The target is a response regulator from Natrialbaceae.

Target sequence: MDGPKDIGNVLLVEDNPGDIRLTEELFNEAGGHSTIHAVTDGGEALDFIQQRNGHEDAPHPDLILIDWHLPKMSGGEILDEAREAADLSDVPLVVLTGSGAGVERIRKEVEAADKVLTKPIDPDEFPSTIESL

Starting minibinder sequence: SRKERIRRLKEILRDFLESAEKEVNKAGDKEIAKRLFALRDEAIAEVREAEKSGKGRRLFFRIIRLLHALFEEAKEARRRRQ

Folding the sequences together gives this model.
């Protein structure tokens, strides 16, 4: 890794194309050499983490950004399965959430672990969030 | 470069517009649709200005936030109709 602002390999679990491109731009603006690996559903995220089903060469992520409200599987379900299958204890986790129902449940679960950002990611908030990891 | 950065911001804005349009169409709410069209017109004007000046990052992010808010409002309107 090339310095404090370089994250390395980022797993982004997000199904909204605008949010994917926005996240890529925010990392690009930060000036680091981060590589963004975007997947659009929970099954693909698990395959990336477990290096299977076309992801055999996937790197171990240095950071995970995950949308809490993915279709079919919640971010929590994906993380629970991923942690059973791989050691993620050294991997910072950022949860992305829109607005709506269930915020209190998400906060309880996230308070035990990691950071939460509301979508669309605020470009003024993003740098300090990444630095704190 | 400024040109390349503006191109990337245009792509982001396009994707947010497309996502909002799809959700607004599903909701079938004419008031929300009217607001989407007004915001789309504003987005087109800001893109043209940014292409001339090489600036506009703050304005792009403002429009993105408004599109996302409209997207969420459309989702809520659709849920209320079900």
């Amino acid at each position: 890794m090339d310095g404090p602002k370089d994250i390395g390999n980022v797993l982004l679990v997000e199904d909204n194309p605008g949010d994917i491109r926005l996240t890529e731009e925010l990392f690009n603006e930060a000036g680091g050499h981060s590589t963004i690996h975007a997947v659009t559903d929970g099954g693909e995220a698990l395959d990336f983490i477990q290096q299977r089903n076309g992801h055999e060469d996937a790197p171990h992520p240095d950071l995970i950004l995950i949308d809490w409200h993915l279709p079919k599987m919640s971010g929590g379900e994906i993380l629970d399965e991923a942690r059973e299958a791989a050691d993620l204890s050294d991997v910072p986790l950022v949860v992305l959430t829109g607005s709506g129902a269930g915020v209190e449940r998400i906060r309880k679960e996230v308070e035990a672990a990691d950071k939460v950002l509301t979508k669309p990611i605020d470009p003024d908030e993003f740098p300090s969030t990444i630095e704190s990891l | 470069s400024r040109k390349e950065r503006i191109r990337r911001l245009k792509e982001i804005l396009r994707d947010f517009l497309e996502s909002a349009e799809k959700e607004v169409n599903k909701a079938g709410d004419k008031e929300i649709a009217k607001r989407l069209f007004a915001l789309r017109d504003e987005a087109i004007a800001e893109v043209r200005e940014a292409e001339k000046s090489g600036k506009g990052r703050r304005l792009f992010f403002r429009i993105i936030r408004l599109l996302h808010a409209l997207f969420e409002e459309a989702k809520e309107a659709r849920r209320r109709r079900q």

All structures and effects described here are computational predictions, and binding has not been measured.

## Mutant 1

Changing binder phenylalanine 16 to leucine and histidine 68 to tryptophan is predicted to destabilize the complex greatly. In the starting design, Phe16 rests against target Gly18, Asp19 and Leu22, while His68 contacts target Lys119 and Pro120 and hydrogen-bonds to the Lys119 backbone. The mutant cannot be placed reliably, so its contacts are unknown, and the starting design remains the incumbent.

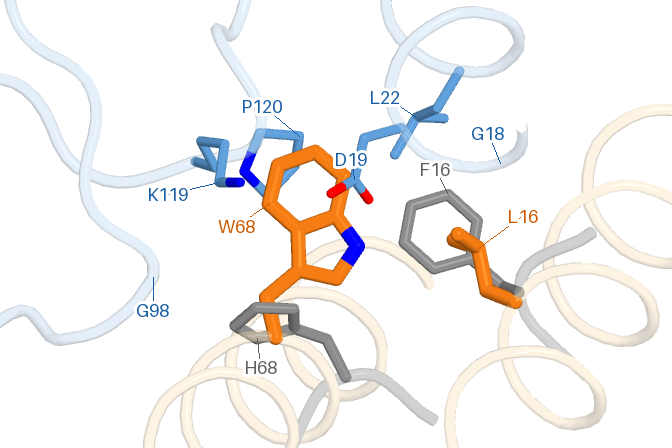
Phenylalanine 16 to leucine and histidine 68 to tryptophan, with old side chains gray, new ones orange, and target residues including Leu22 and Lys119 blue. Throughout, dashed lines are the polar contacts of just the one model drawn; the description keeps to bonds found in a majority of the models.

## Mutant 2

With glutamate 11 to lysine, serine 19 to methionine and phenylalanine 61 to leucine, computed binding goes down sharply. Binder position 11 loses its salt bridge to target Arg21, and Met19 only grazes target Asn16. Leu61 makes glancing contacts where Phe61 lay against target Leu22 and Pro123. Lost charge pairing and reduced nonpolar contact may both contribute.

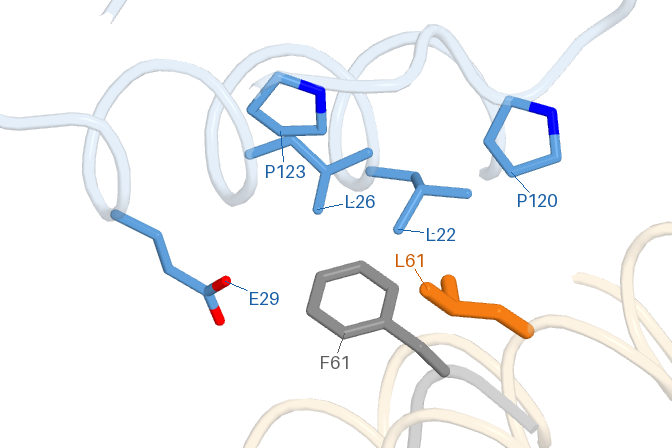
Phenylalanine 61 to leucine, with target Leu22, Pro120 and Pro123.

## Mutant 3

The combination of phenylalanine 61 to isoleucine and glutamate 72 to asparagine underperforms badly in silico. It replaces the binder ring that meets target Leu22 and Pro123, along with a glutamate that merely brushes target Gly98. The ring seems the likelier loss, but no dependable arrangement emerges to confirm this.

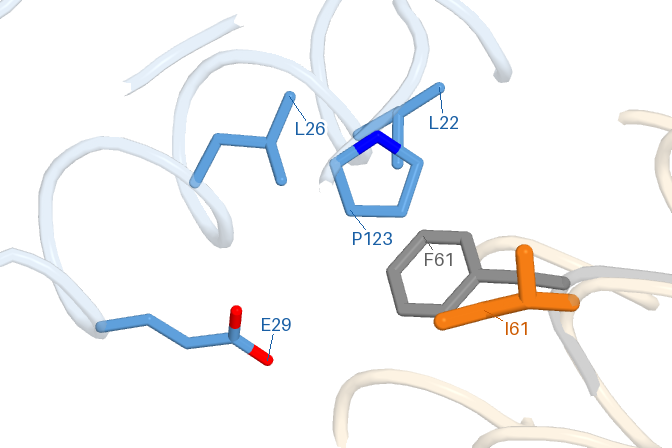
Phenylalanine 61 to isoleucine, overlaid on the incumbent's pose, with target Leu22 and Pro123.

## Mutant 4

Mutating arginine 8 to lysine and histidine 68 to tyrosine makes the design far less likely to bind, by the model. In the incumbent, Arg8 forms a salt bridge with target Glu25, and His68 bonds to the target's Lys119 backbone. Although lysine keeps the charge and tyrosine keeps a ring, the placement is too uncertain to show whether either interaction survives.

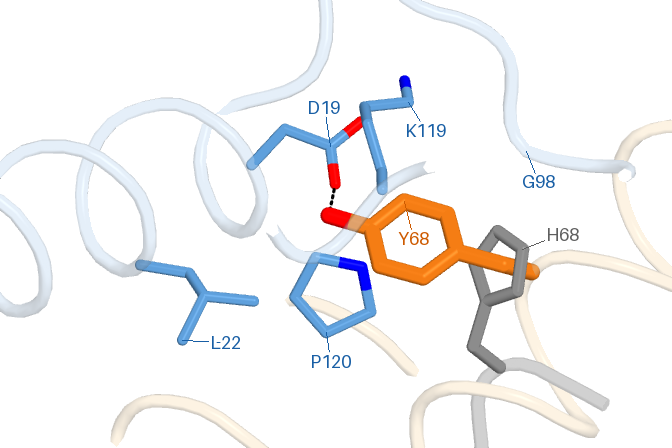
Histidine 68 to tyrosine, with target Gly98, Lys119 and Pro120.

## Mutant 5

Together, histidine 68 to threonine, glutamate 72 to aspartate and glutamate 76 to alanine are predicted to be strongly deleterious. Binder position 68 leaves target Lys119 and Pro120 for Gly98. Binder Asp72 also meets Gly98 and hydrogen-bonds to the target's Ser99 backbone, while position 76 has no persistent contact in either form. New interactions, including a salt bridge from binder Arg58 to target Asp124, apparently fail to compensate.

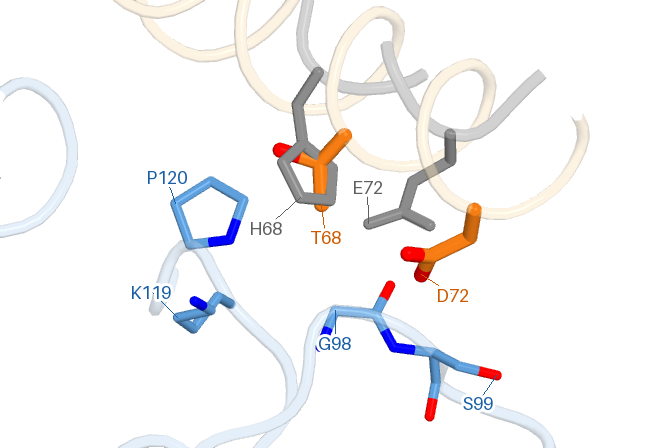
Histidine 68 to threonine and glutamate 72 to aspartate, with target Gly98, Ser99 and Lys119.

## Mutant 6

Pairing isoleucine 12 to methionine with phenylalanine 16 to leucine sends computed binding steeply down. The original residues, on the binder's first helix, cover target Gly18, Asp19, Arg21, Leu22 and Glu25. As in mutant 1, no trustworthy complex results, which casts suspicion on the shared Leu16 without isolating it.

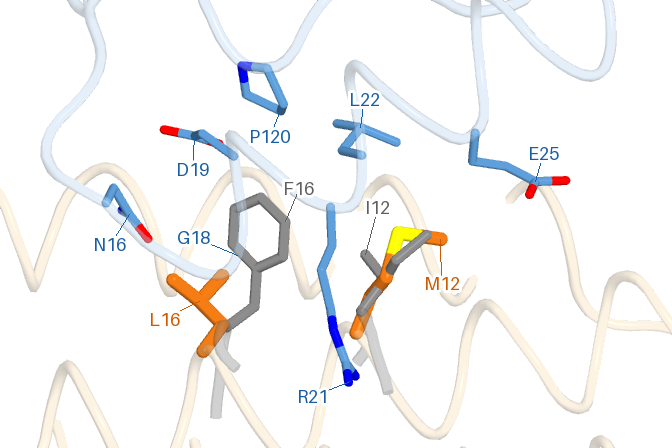
Isoleucine 12 to methionine and phenylalanine 16 to leucine, with target Gly18, Leu22 and Glu25.

## Mutant 7

A design carrying histidine 68 to glutamine and glutamate 72 to aspartate underperforms in silico. Binder Gln68 still touches target Lys119 but lacks the backbone hydrogen bond and the Pro120 contact. Binder Asp72 reaches target His69 and bonds to the Gly98 backbone. Again, added polar contacts do not yield a better design.

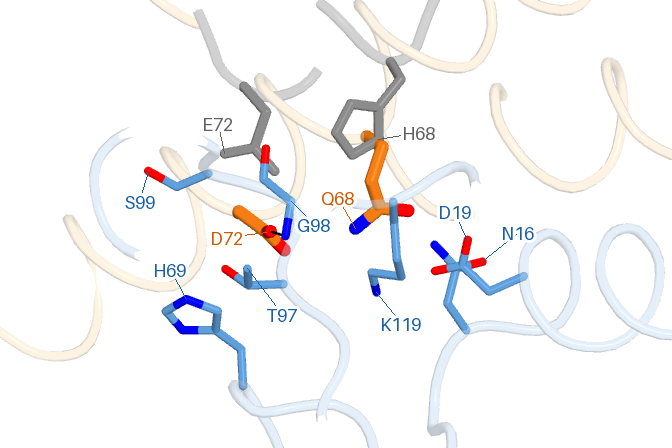
Histidine 68 to glutamine and glutamate 72 to aspartate, with target His69, Gly98 and Lys119.

## Mutant 8

Arginine 8 to histidine with serine 19 to leucine is predicted to destabilize the complex severely. Binder His8 replaces the salt bridge to target Glu25 with a hydrogen bond, while Leu19 settles against target Pro17. Histidine is shorter than arginine and mostly uncharged, so it may suit the glutamate less well, though Leu19 could also be responsible.

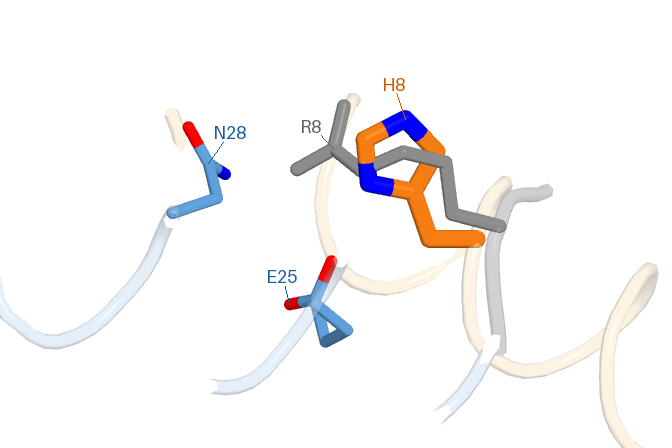
Arginine 8 to histidine, with target Glu25 and Asn28.

## Mutant 9

After arginine 14 to methionine and phenylalanine 61 to leucine, the design is much less likely to bind, by the model. Binder Met14 removes a positive charge near target Arg21, which should ease repulsion. Leu61, however, contacts target Leu26 instead of Leu22 and Pro123. Every aliphatic replacement so far accompanies a large decline, suggesting that position 61 favors a broad ring.

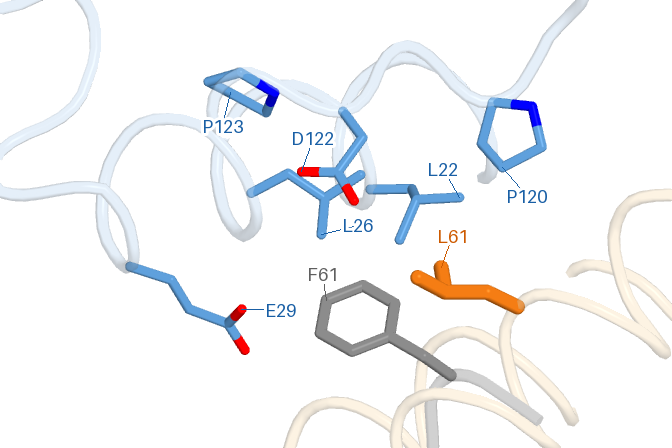
Phenylalanine 61 to leucine, with target Leu22, Leu26 and Pro123.

## Mutant 10

The set of aspartate 15 to leucine, lysine 22 to leucine and histidine 68 to threonine is predicted to be beneficial, and this mutant becomes the incumbent. Binder Leu15 gives up the salt bridge to target Arg21 and lies against that residue instead, still touching Pro17 and Gly18. Proline, glycine and the arginine's hydrocarbon stem plausibly suit a nonpolar partner.

Binder position 22 has no lasting contact before or after. Thr68 now meets target Pro120, unlike in mutant 5, so its role seems to depend on the accompanying mutations. No single change can be credited.

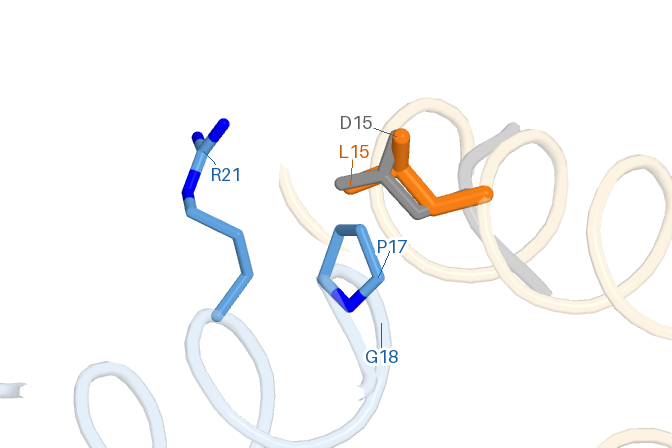
Aspartate 15 to leucine, with target Pro17, Gly18 and Arg21.

## Mutant 11

Introducing leucine 15 to serine and phenylalanine 71 to isoleucine into the new incumbent brings computed binding down. The binder's small, polar Ser15 loses target Pro17 and only skims Gly18 and Arg21. Position 71 stays in marginal contact with target Asn16. This is consistent with a need for nonpolar bulk at position 15.

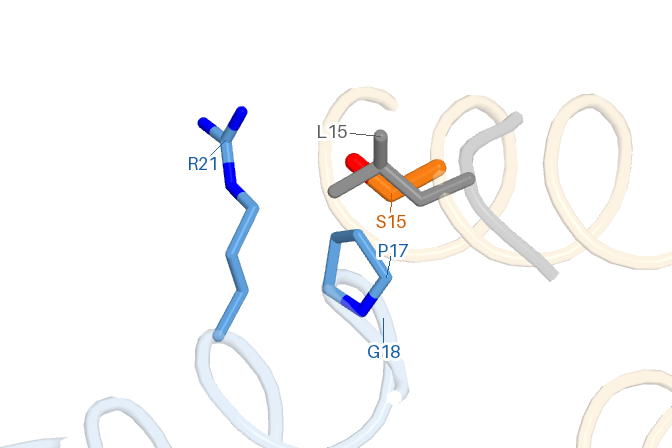
Leucine 15 to serine, with target Pro17, Gly18 and Arg21.

## Mutant 12

Leucine 9 to tyrosine and serine 19 to tyrosine are together predicted to stabilize the complex, and both are carried forward. Whereas binder Leu9 had no consistent partner, Tyr9 reaches target Glu25 and Glu29, hydrogen-bonding to the latter. Tyr19 rests on target Asn16, which serine scarcely touched. The longer side chains probably extend the first helix's footprint at both ends. Binder Phe61 also trades target Leu22 and Leu26 for fuller contact with the Pro120 to Pro123 loop.

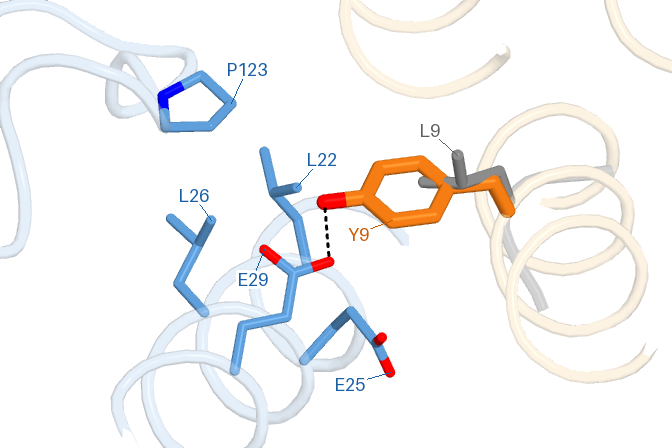
Leucine 9 to tyrosine, with target Glu25 and Glu29.

## Mutant 13

The predicted effect of arginine 8 to tyrosine plus phenylalanine 61 to tyrosine is about neutral, and the incumbent stays. Binder Tyr8 keeps contact with target Glu25 without a salt bridge, while Tyr61 meets target Leu22, Pro120 and Pro123. A six-membered ring thus appears tolerated at position 61. Binder Tyr9 loses its hydrogen bond, but a salt bridge gained between binder Glu11 and target Arg21 may offset the losses.

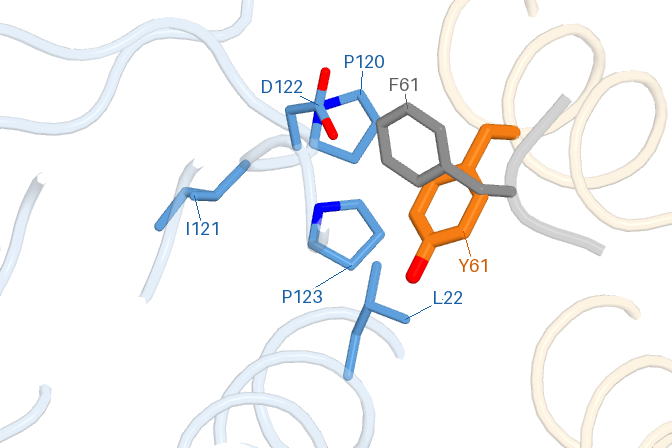
Phenylalanine 61 to tyrosine, with target Leu22, Pro120 and Pro123.

## Mutant 14

With arginine 58 to glutamine, phenylalanine 61 to histidine and isoleucine 64 to methionine, the mutant underperforms in silico. Binder Gln58 offers target Asp124 a hydrogen bond in place of a salt bridge. His61 gains target Leu26 but keeps only Pro123 from the loop, and Met64 moves from target Pro120 to Leu22. Reduced engagement of that loop is a plausible cause.

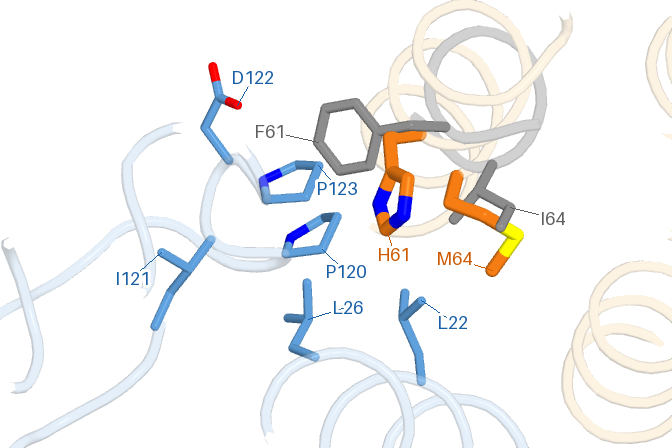
Phenylalanine 61 to histidine and isoleucine 64 to methionine, with target Leu22, Leu26, Pro120 and Pro123.

## Mutant 15

Combining tyrosine 9 to phenylalanine, phenylalanine 16 to alanine and glutamate 72 to histidine is predicted to be highly deleterious. Lacking the hydroxyl, binder Phe9 retains target Glu25 but loses Glu29. Ala16 hardly reaches target Gly18 and leaves Asp19 and Leu22, and His72 exchanges target Gly98 for faint, scattered contacts. The binder shifts position, possibly because alanine cannot fill the ring's space.

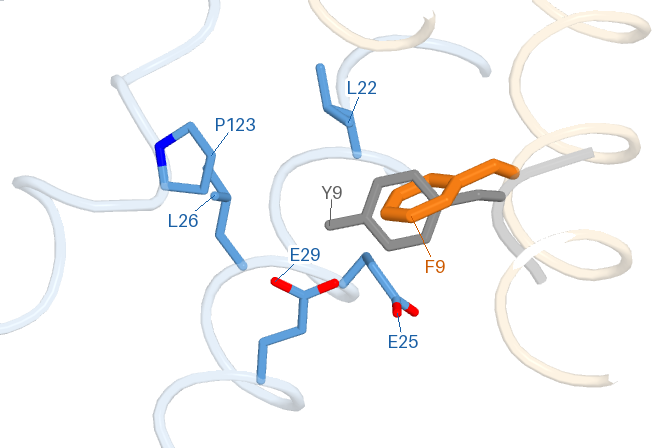
Tyrosine 9 to phenylalanine, with target Glu25 and Glu29.

## Mutant 16

Tyrosine 9 to histidine with isoleucine 64 to leucine leaves computed binding essentially unchanged, and neither is adopted. Binder Leu64 preserves the contact with target Pro120, but His9 no longer engages target Glu25 or Glu29. The contacts do not explain why this costs so little, which cautions against crediting Tyr9 alone for mutant 12.

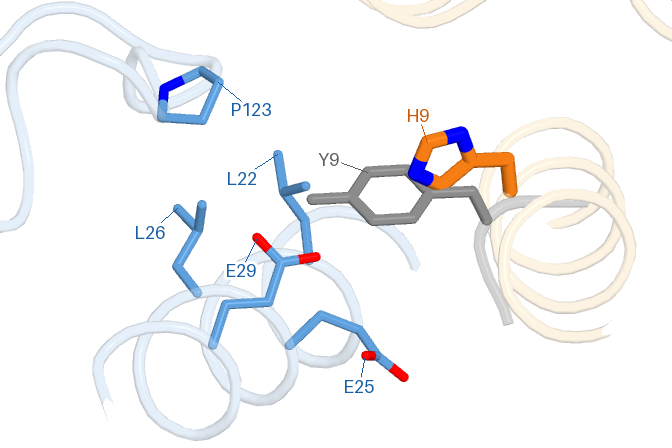
Tyrosine 9 to histidine, with target Glu25, Leu26 and Glu29.

## What the predictions favor

Mutant 12 is the best design overall and far outperforms the start in silico. It carries leucine 9 to tyrosine, aspartate 15 to leucine, serine 19 to tyrosine, lysine 22 to leucine and histidine 68 to threonine.

Final sequence: SRKERIRRYKEILRLFLEYAELEVNKAGDKEIAKRLFALRDEAIAEVREAEKSGKGRRLFFRIIRLLTALFEEAKEARRRRQ

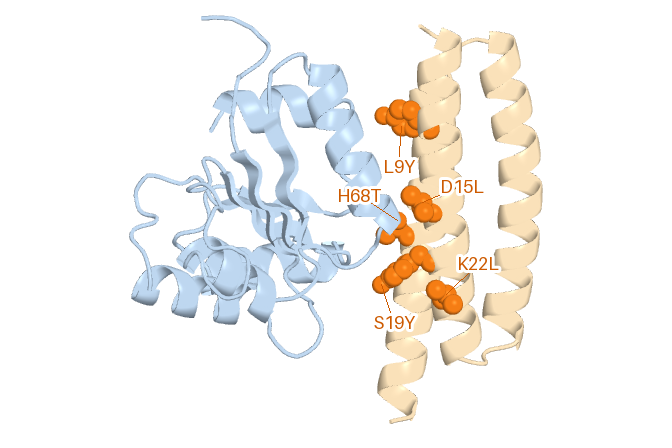
The final complex, with the target pale blue, the binder pale orange and side chains that differ from the start as orange spheres.

Against the target helix spanning Pro17 to Glu29, the predictions favor a nonpolar binder face of Ile12, Leu15 and Phe16. Around it, binder Arg8 pairs with target Glu25, and tyrosines at 9 and 19 reach target Glu29 and Asn16, although Arg8 and Tyr9 appear replaceable in some combinations.

Against the target's Pro120 to Asp124 loop, they favor phenylalanine or tyrosine at binder position 61, isoleucine or leucine at 64, and a residue at 68 that stays on Pro120, as threonine does here. Binder Arg57 and Arg58 complement the nearby target acids.

The changes to avoid, each seen only alongside other mutations, are smaller side chains at binder position 16, aliphatic residues or histidine at 61, serine at 15, large aromatics at 68, and replacement of Glu72.